# Fitting a nanobody to a putative archaeal protease

A phenylalanine on a β-strand was the landmark of this site, with several side chains of the starting nanobody gathered around it. The target was a putative ATP-dependent zinc protease domain-containing protein from unclassified Euryarchaeota. All structures and binding changes described here were predicted by computation, not observed in experiments.

Target sequence: MVSERRQQPARTSIGVIEEVTLRGSKGDIRVLARIDTGAARTSLDTDLAARAGLGPVFDRVRVRAAAAHEPEERDVVDARVVIAGREFDVAVAITDRKDMRYHMIVGMDILRDSGFLVDPSKGNGRENEGKRPRRNP

Starting nanobody: QVQLVESGGGLVRTGGSLRLSCAASGSTSSLYVFKWYRQAPGLQREWIATITRDGTVYYASSVEGRFTGSRENEETVYLYLNNLEPEDTAVYYCEVLVNGGLKRYWGQGTQVTVSS

The predicted pose of the binder on its target:
């Protein structure tokens, strides 16, 4: 069979929402994460990190949210994350994201050198599958 | 930019010891978190130790009790490898993390070979 793999590899395209596997001491956890080219750092919800068994905390970093006047300190742990079949070792910030739609944000710390192309048209339909529209008062 | 040089690798018999060192040089006096990794042929790189800014050391379970990390100063860390076994044979890499891990620099590695 003639190998189709002699072509230059196409860069892998990912959407704005992707399923990520977190590999930790308590096993693998699959979560939906927002792919955010505007975030410098990958972030995880505190409870999500604990469920995966991530740690120990080895650093603290100051992070400024867009609307915040003062930077906030966040704990940093190592995480092994799998996105689109590729594994990344990354130092991730831990913060309370339980009230956010996505408990994990993938930032430029992963994306910059990943070789991924981010396609904004991907992931939106998936994001709405299995969810019912909320009706606000 | 930061440059890292690992040294101290070599050939040693089972049960032997080595001291690896990692020295940073470069563009800033702010030194950071150092990490040690190893990679055996055909395997993925394995994290083995992290040495924090204040000299606290965290270890992978695979090496805890046998390896000891220390921080000599802001620019240099050591990894003492004791009770070495053939399974410890690998290229050992040092990584320094700058700005809480937003920038990462790697050395070229130092070979450790443990013979029967």
């Amino acid at each position: 069979m003639v190998s189709e793999r002699r072509q230059q590899p196409a860069r892998t395209s990912i959407g704005v929402i992707e399923e990520v596997t977190l590999r930790g001491s308590k096993g693998d956890i699959r979560v939906l994460a927002r792919i955010d080219t505007g975030a410098a750092r990958t972030s995880l919800d505190t409870d999500l990190a604990a469920r995966a068994g991530l740690g120990p905390v080895f650093d603290r970093v100051r992070v400024r949210a867009a609307a915040a006047h003062e930077p906030e300190e966040r704990d940093v742990v190592d995480a092994r994350v799998v996105i689109a079949g590729r594994e990344f070792d990354v130092a991730v910030a831990i913060t309370d994201r339980k009230d956010m739609r996505y408990h994990m944000i993938v930032g430029m710390d992963i994306l910059r050198d990943s070789g991924f192309l981010v396609d904004p048209s991907k992931g939106n339909g998936r994001e709405n599958e299995g969810k019912r529209p909320r009706r606000n008062p | 930019q930061v440059q890292l040089v690992e040294s101290g690798g070599g050939l040693v018999r089972t049960g032997g010891s080595l001291r690896l060192s990692c020295a940073a040089s470069g563009s800033t006096s702010s030194l950071y978190v150092f990490k040690w990794y190893r990679q055996a042929p055909g395997l993925q790189r394995e994290w083995i130790a992290t040495i924090t800014r204040d000299g606290t050391v965290y270890y992978a379970s695979s090496v805890e009790g046998r390896f000891t990390g220390s921080r000599e100063n802001e620019e240099t860390v050591y990894l003492y490898l004791n009770n070495l076994e053939p399974e410890d044979t690998a290229v050992y890499y040092c990584e320094v993390l700058v700005n809480g891990g937003l920038k990462r620099y790697w050395g070229q590695g130092t070979q450790v070979t443990v013979s029967s």

Numbering runs sequentially along each chain, without an antibody scheme. The binder's V33 (CDR1), T52 (CDR2) and L97 (CDR3) surrounded the phenylalanine, target F58. Binder K35 and R53 formed salt bridges with target D78 and D59 respectively, and binder Y58 rested on target P56. From CDR3, N99, G100 and L102 met R41 in a target loop.

Each variant was built on the best design so far, called the template, and compared with it. Substitutions always refer to the binder.

## The F58 strand and its surroundings

R53L/Y58W, both in CDR2, came out behind in the prediction. Leucine could not replace the arginine's salt bridge to target D59. The tryptophan lay against target F58 and R60 instead of P56, hydrogen-bonding to the F58 backbone. The binder shifted, gaining some contacts but losing those of N99 and L102 with target R41. The new contacts apparently did not repay the losses.

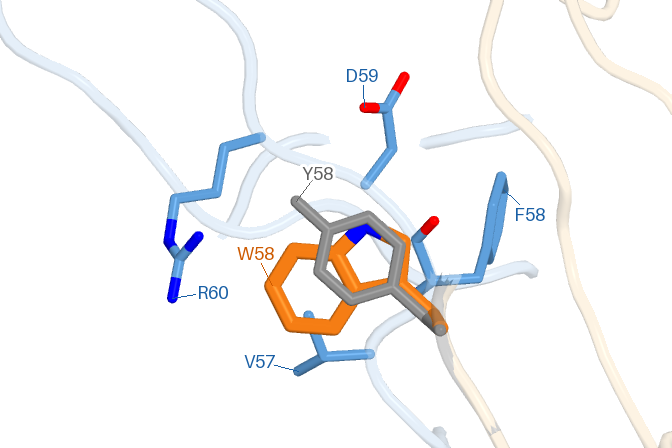
Y58W near target V57, F58, D59 and R60, with the old binder laid onto the new pose (old side chain gray, new orange, target blue). Each close-up shows one of several predicted models, with close polar atoms joined by dashes; a bond that most other predictions lack is treated as absent in the text.

With K35V/L102Q, predicted affinity was far lower. Valine removed the charge that had paired with target D78, while glutamine put a polar amide where leucine had leaned on target R41. The variant could not be placed reliably on the target, and either loss might have been responsible.

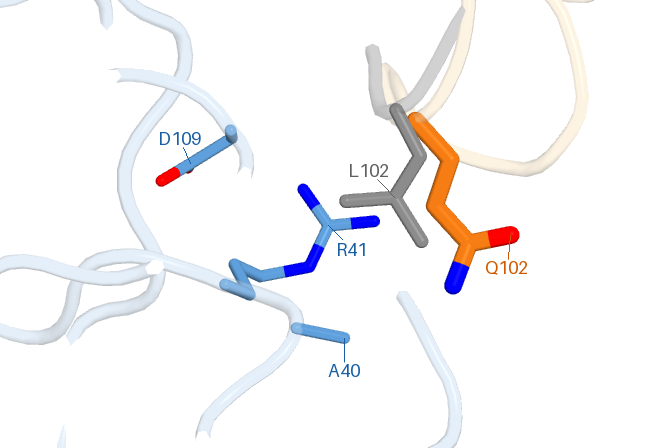
L102Q near target A40, R41 and D109, with the variant laid onto the earlier pose.

L31K/Y58G outperformed the template in silico and took its place. Position 31 in CDR1 made no lasting target contact as either leucine or lysine, and glycine gave up the tyrosine's packing on target P56. The gains appeared in CDR3, where N99 added a hydrogen bond to target R41 and L102 reached target D109. The contacts at the substituted positions did not explain the result.

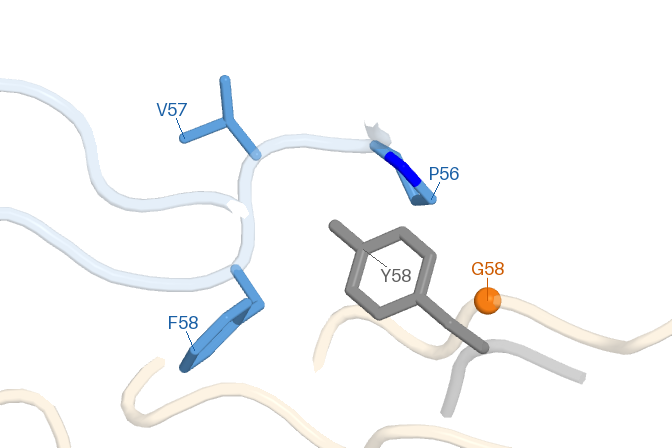
Y58G beside target P56, V57 and F58.

## Between target R41 and D59

G100M/G101T made the modelled interaction much weaker. In the template, G100 had a backbone hydrogen bond with target R41, and G101 only grazed target A91. No dependable binding arrangement emerged for the variant. Glycine permits tight turns and close approaches, so this CDR3 pair may have mattered for the shape of the loop.

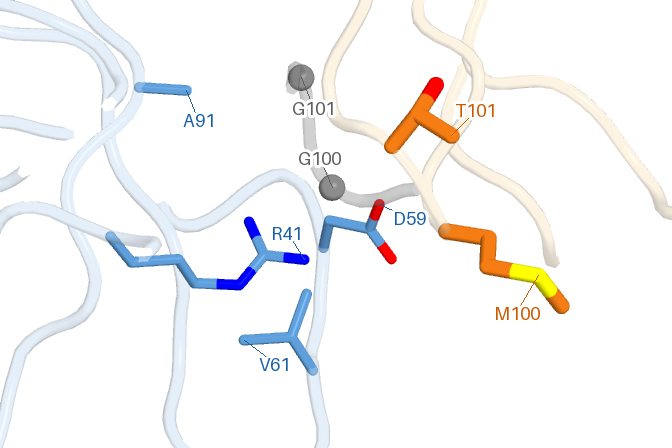
G100M/G101T near target R41, D59, V61 and A91, overlaid on the earlier pose.

V33S/R53T underperformed in silico. Valine's packing against target F58 and D59 gave way to a hydrogen bond from serine to the F58 backbone, and the salt bridge to D59 became a hydrogen bond from threonine. Small hydroxyl groups are readily satisfied by water, and they were probably a poor exchange for nonpolar contact and a charge pair.

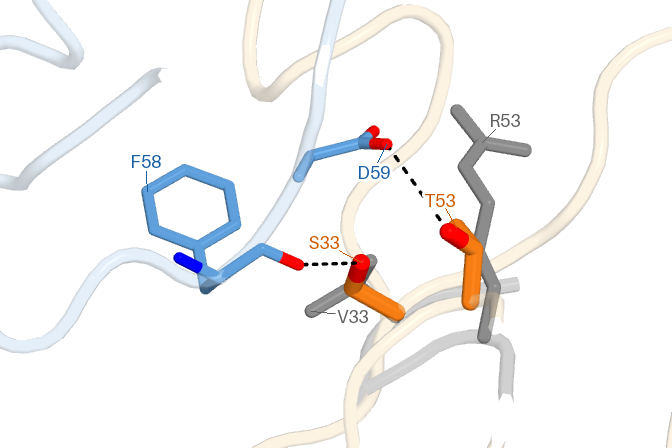
V33S/R53T facing target F58 and D59.

L102V/R104E, in CDR3, came out far behind in the prediction, with no trustworthy placement on the target. Leucine had rested on target R41 and D109, while arginine had brushed target D78, V90 and A91. Reversing a charge near an aspartate could have introduced repulsion, although the shortening at position 102 came with it.

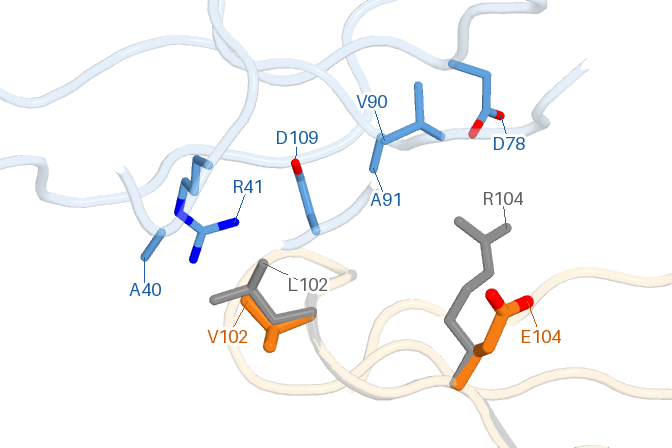
L102V/R104E near target A40, R41, D78 and D109, overlaid on the earlier pose.

For R53S/L97Y, predicted affinity was lower. The tyrosine kept leucine's contact with target F58, extended to D59 and A91, and hydrogen-bonded to D59, but serine abandoned the salt bridge to that aspartate. As the binder moved, its framework R45 paired with target D89 and its N99 lost hold of target R41. The larger ring may have gained contacts at the expense of the overall fit.

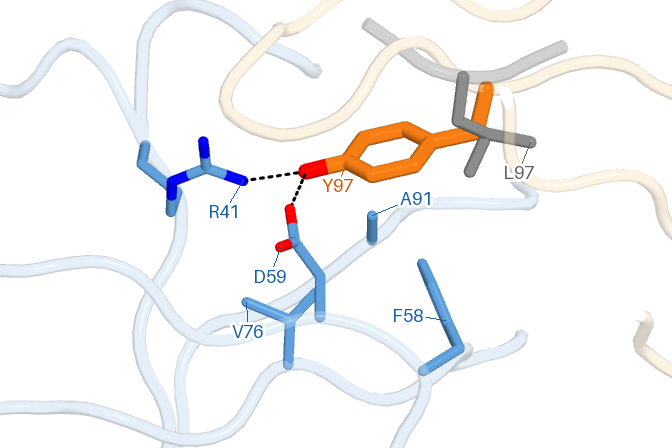
L97Y among target R41, F58, D59, V76 and A91.

V33I/N99G weakened the modelled interaction. Isoleucine touched target F58 and D59 just as valine had. Glycine preserved the backbone hydrogen bond to target R41 but lacked the amide that had made a second one. That loss offered a plausible explanation, though the extra methyl group at position 33 might also have fitted poorly.

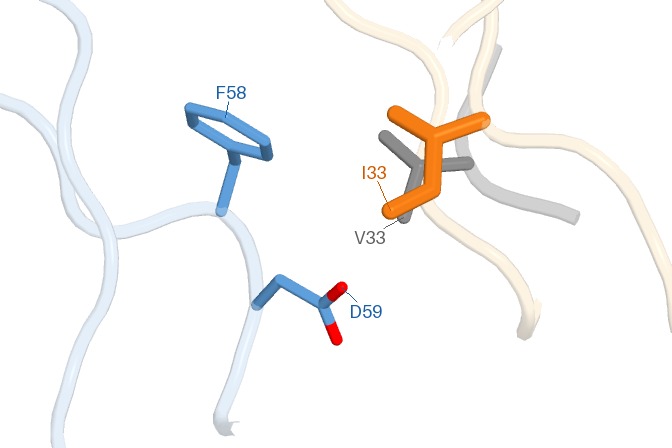
V33I beside target F58 and D59.

N99Q/L102N underperformed by a wide margin in silico, and its position on the target was uncertain. Both original residues had engaged target R41, the asparagine through hydrogen bonds and the leucine through packing that extended to D109. A longer amide could have spoiled the hydrogen-bond geometry, while a polar residue at 102 was probably a poor partner for the arginine's hydrocarbon stem.

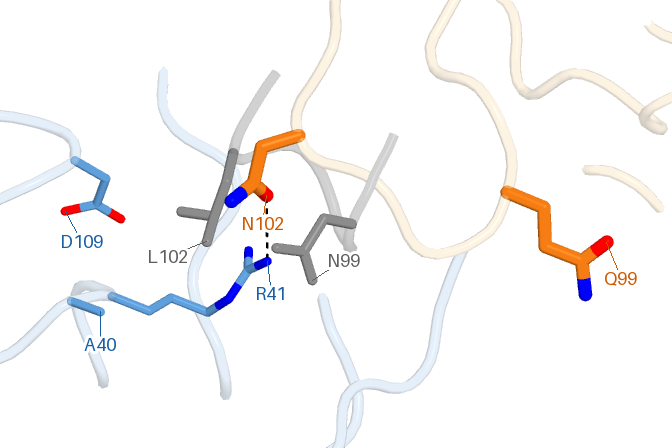
N99Q/L102N near target A40, R41 and D109.

## The P56 and R41 loops

G58Y/L102V came out ahead in the prediction and became the template. The restored tyrosine lay against target P56 and F58, where glycine had made no lasting contact. Valine still met target R41 but no longer reached D109. Elsewhere, binder R53 added packing against target D59, and binder G100 lost its backbone bond to R41. The returning ring may have outweighed these losses. Valine at 102 was evidently tolerable here, casting more suspicion on R104E in the earlier pair.

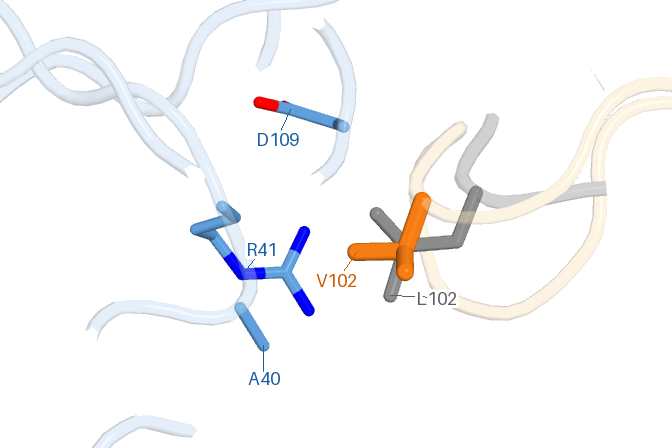
L102V beside target A40, R41 and D109.

With Y32K/Y58N, the modelled interaction got much weaker. Asparagine retained the contact with target P56 but lost the one with F58. Neither residue at CDR1 position 32 held a steady target contact, and binder G100 even regained its bond to target R41. These modest changes hardly accounted for so large a drop. Y32 might have helped to support the binder's own loops.

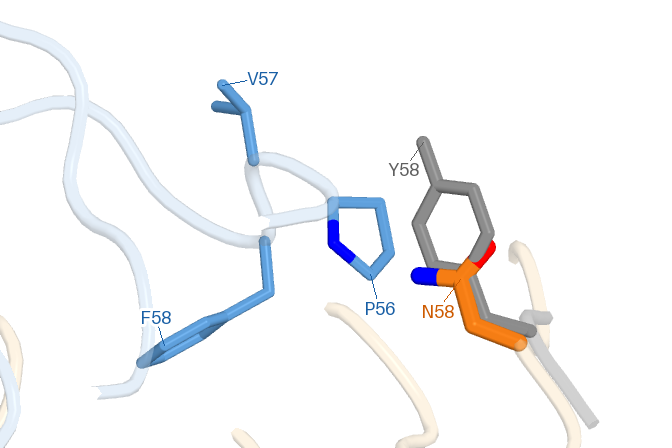
Y58N near target P56, V57 and F58.

V102T/R104E had far lower predicted affinity and yielded no reliable complex. Threonine resembles valine in shape but put a hydroxyl into the patch that had met target R41. The arginine at 104 had only skimmed target D89, V90 and A91. Both variants carrying R104E fared very badly, consistent with repulsion from nearby aspartates, but both also altered position 102.

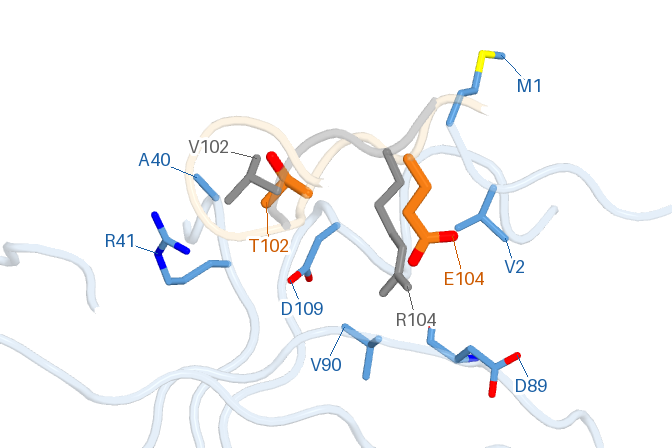
V102T/R104E near target A40, R41, D89, V90 and D109, overlaid on the earlier pose.

V33I/N99R fell far behind in the prediction. Isoleucine again kept valine's contacts with target F58 and D59. Position 99 retained its backbone bond to target R41 but lost its side-chain bond, while binder G100 recovered a backbone bond there. The setback exceeded that of V33I/N99G, albeit on a different template, suggesting an added cost for placing one arginine beside another.

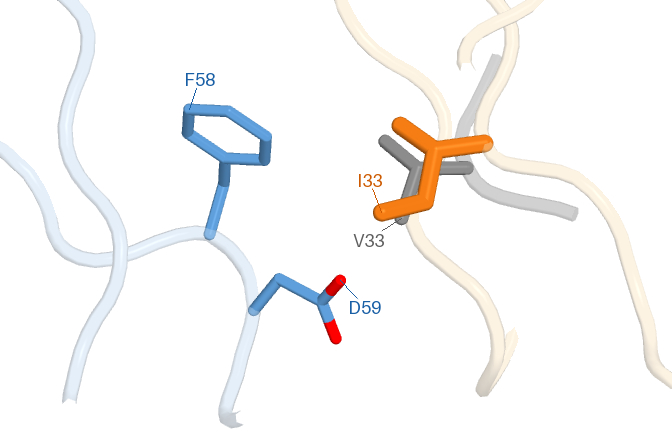
V33I against target F58 and D59.

## Around target D59

R53K/V102L raised predicted affinity, and both substitutions were carried forward. Lysine kept the salt bridge to target D59 without the arginine's additional packing. The restored leucine spanned target A40, R41 and D109, whereas valine had reached only R41. That broader contact was a likely contributor, although its effect could not be separated from the lysine's.

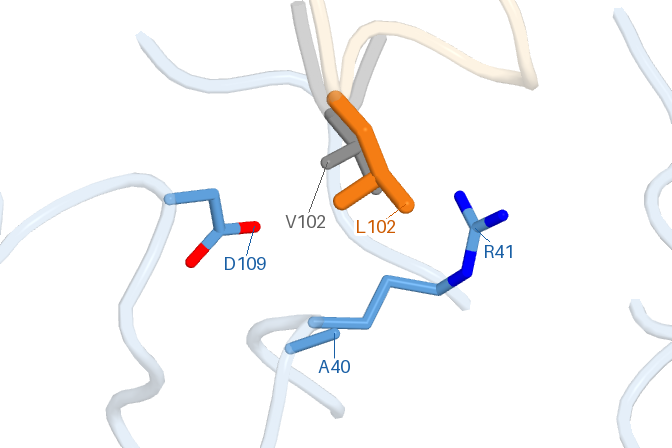
V102L alongside target A40, R41 and D109.

T52H/G100H greatly underperformed in silico. H52 kept threonine's packing on target F58 and added a hydrogen bond to its backbone. Where glycine had made only glancing contacts, H100 lay against target D59 and V61 and hydrogen-bonded to R41, D59 and the R60 backbone. However, binder N99 lost its side-chain bond to R41, and binder V33 lost touch with D59. The bulky rings may have displaced interactions worth more than those they added.

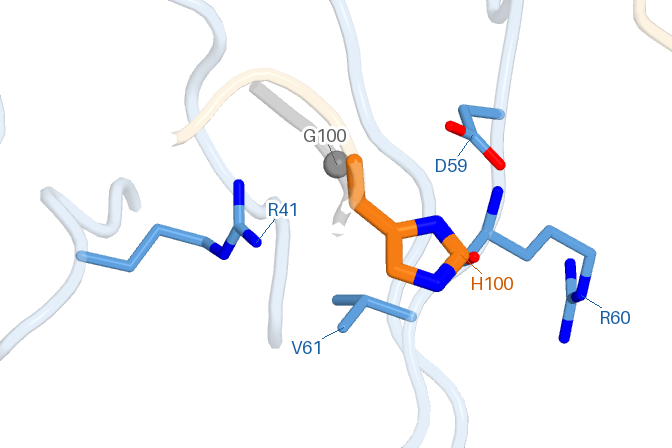
G100H among target R41, D59, R60 and V61.

K53N/G101Y left the modelled interaction far weaker. Glycine had scarcely met target A91, whereas tyrosine spread across R41, F58, D59, V61, V76 and A91 and hydrogen-bonded to D59. Meanwhile, asparagine gave up the D59 salt bridge, and binder N99 lost both bonds to R41. Extensive packing apparently could not replace those polar anchors.

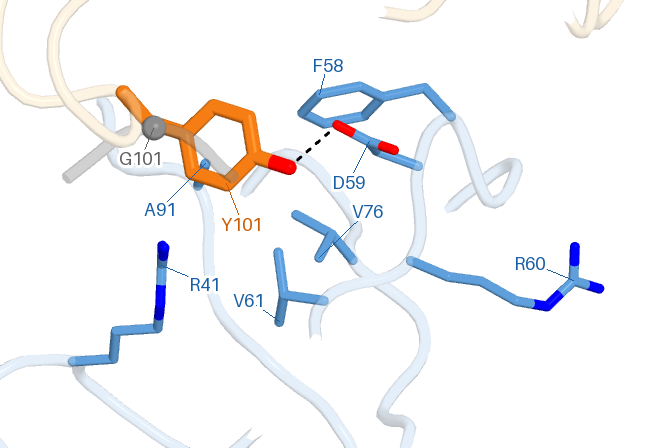
G101Y among target R41, F58, D59, V61, V76 and A91.

## The interface as a whole

The best design was the template produced by R53K/V102L. Because positions 58 and 102 had returned to their original residues, it differed from the start only by L31K/R53K, yet its predicted affinity was far higher. Neither lysine was tested alone, and the contacts did not explain the size of the gain.

Final nanobody: QVQLVESGGGLVRTGGSLRLSCAASGSTSSKYVFKWYRQAPGLQREWIATITKDGTVYYASSVEGRFTGSRENEETVYLYLNNLEPEDTAVYYCEVLVNGGLKRYWGQGTQVTVSS

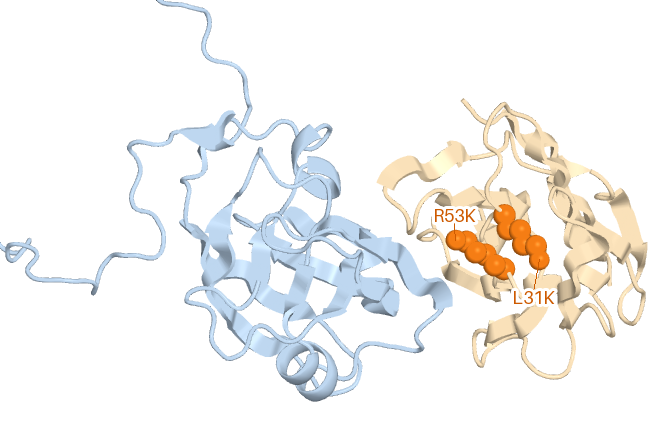
The final complex, with the target pale blue, the binder pale orange and the L31K/R53K side chains as orange spheres.

The predictions favored a compact, largely nonpolar cradle for target F58, formed by binder V33, T50, T52, L97 and the stem of K35, with binder Y58 resting on target P56. They also favored positive charges facing the target's aspartates: K35 for D78, and lysine or arginine at 53 for D59. Target R41 was best served by asparagine at 99 and an aliphatic residue at 102, with leucine reaching furthest.

Since substitutions came in pairs, the warnings were patterns rather than single-residue verdicts. The predictions went against variants that removed either salt bridge, made position 102 polar, placed an acid at 104, or replaced the glycines at 100 and 101 with larger residues, even when new contacts appeared.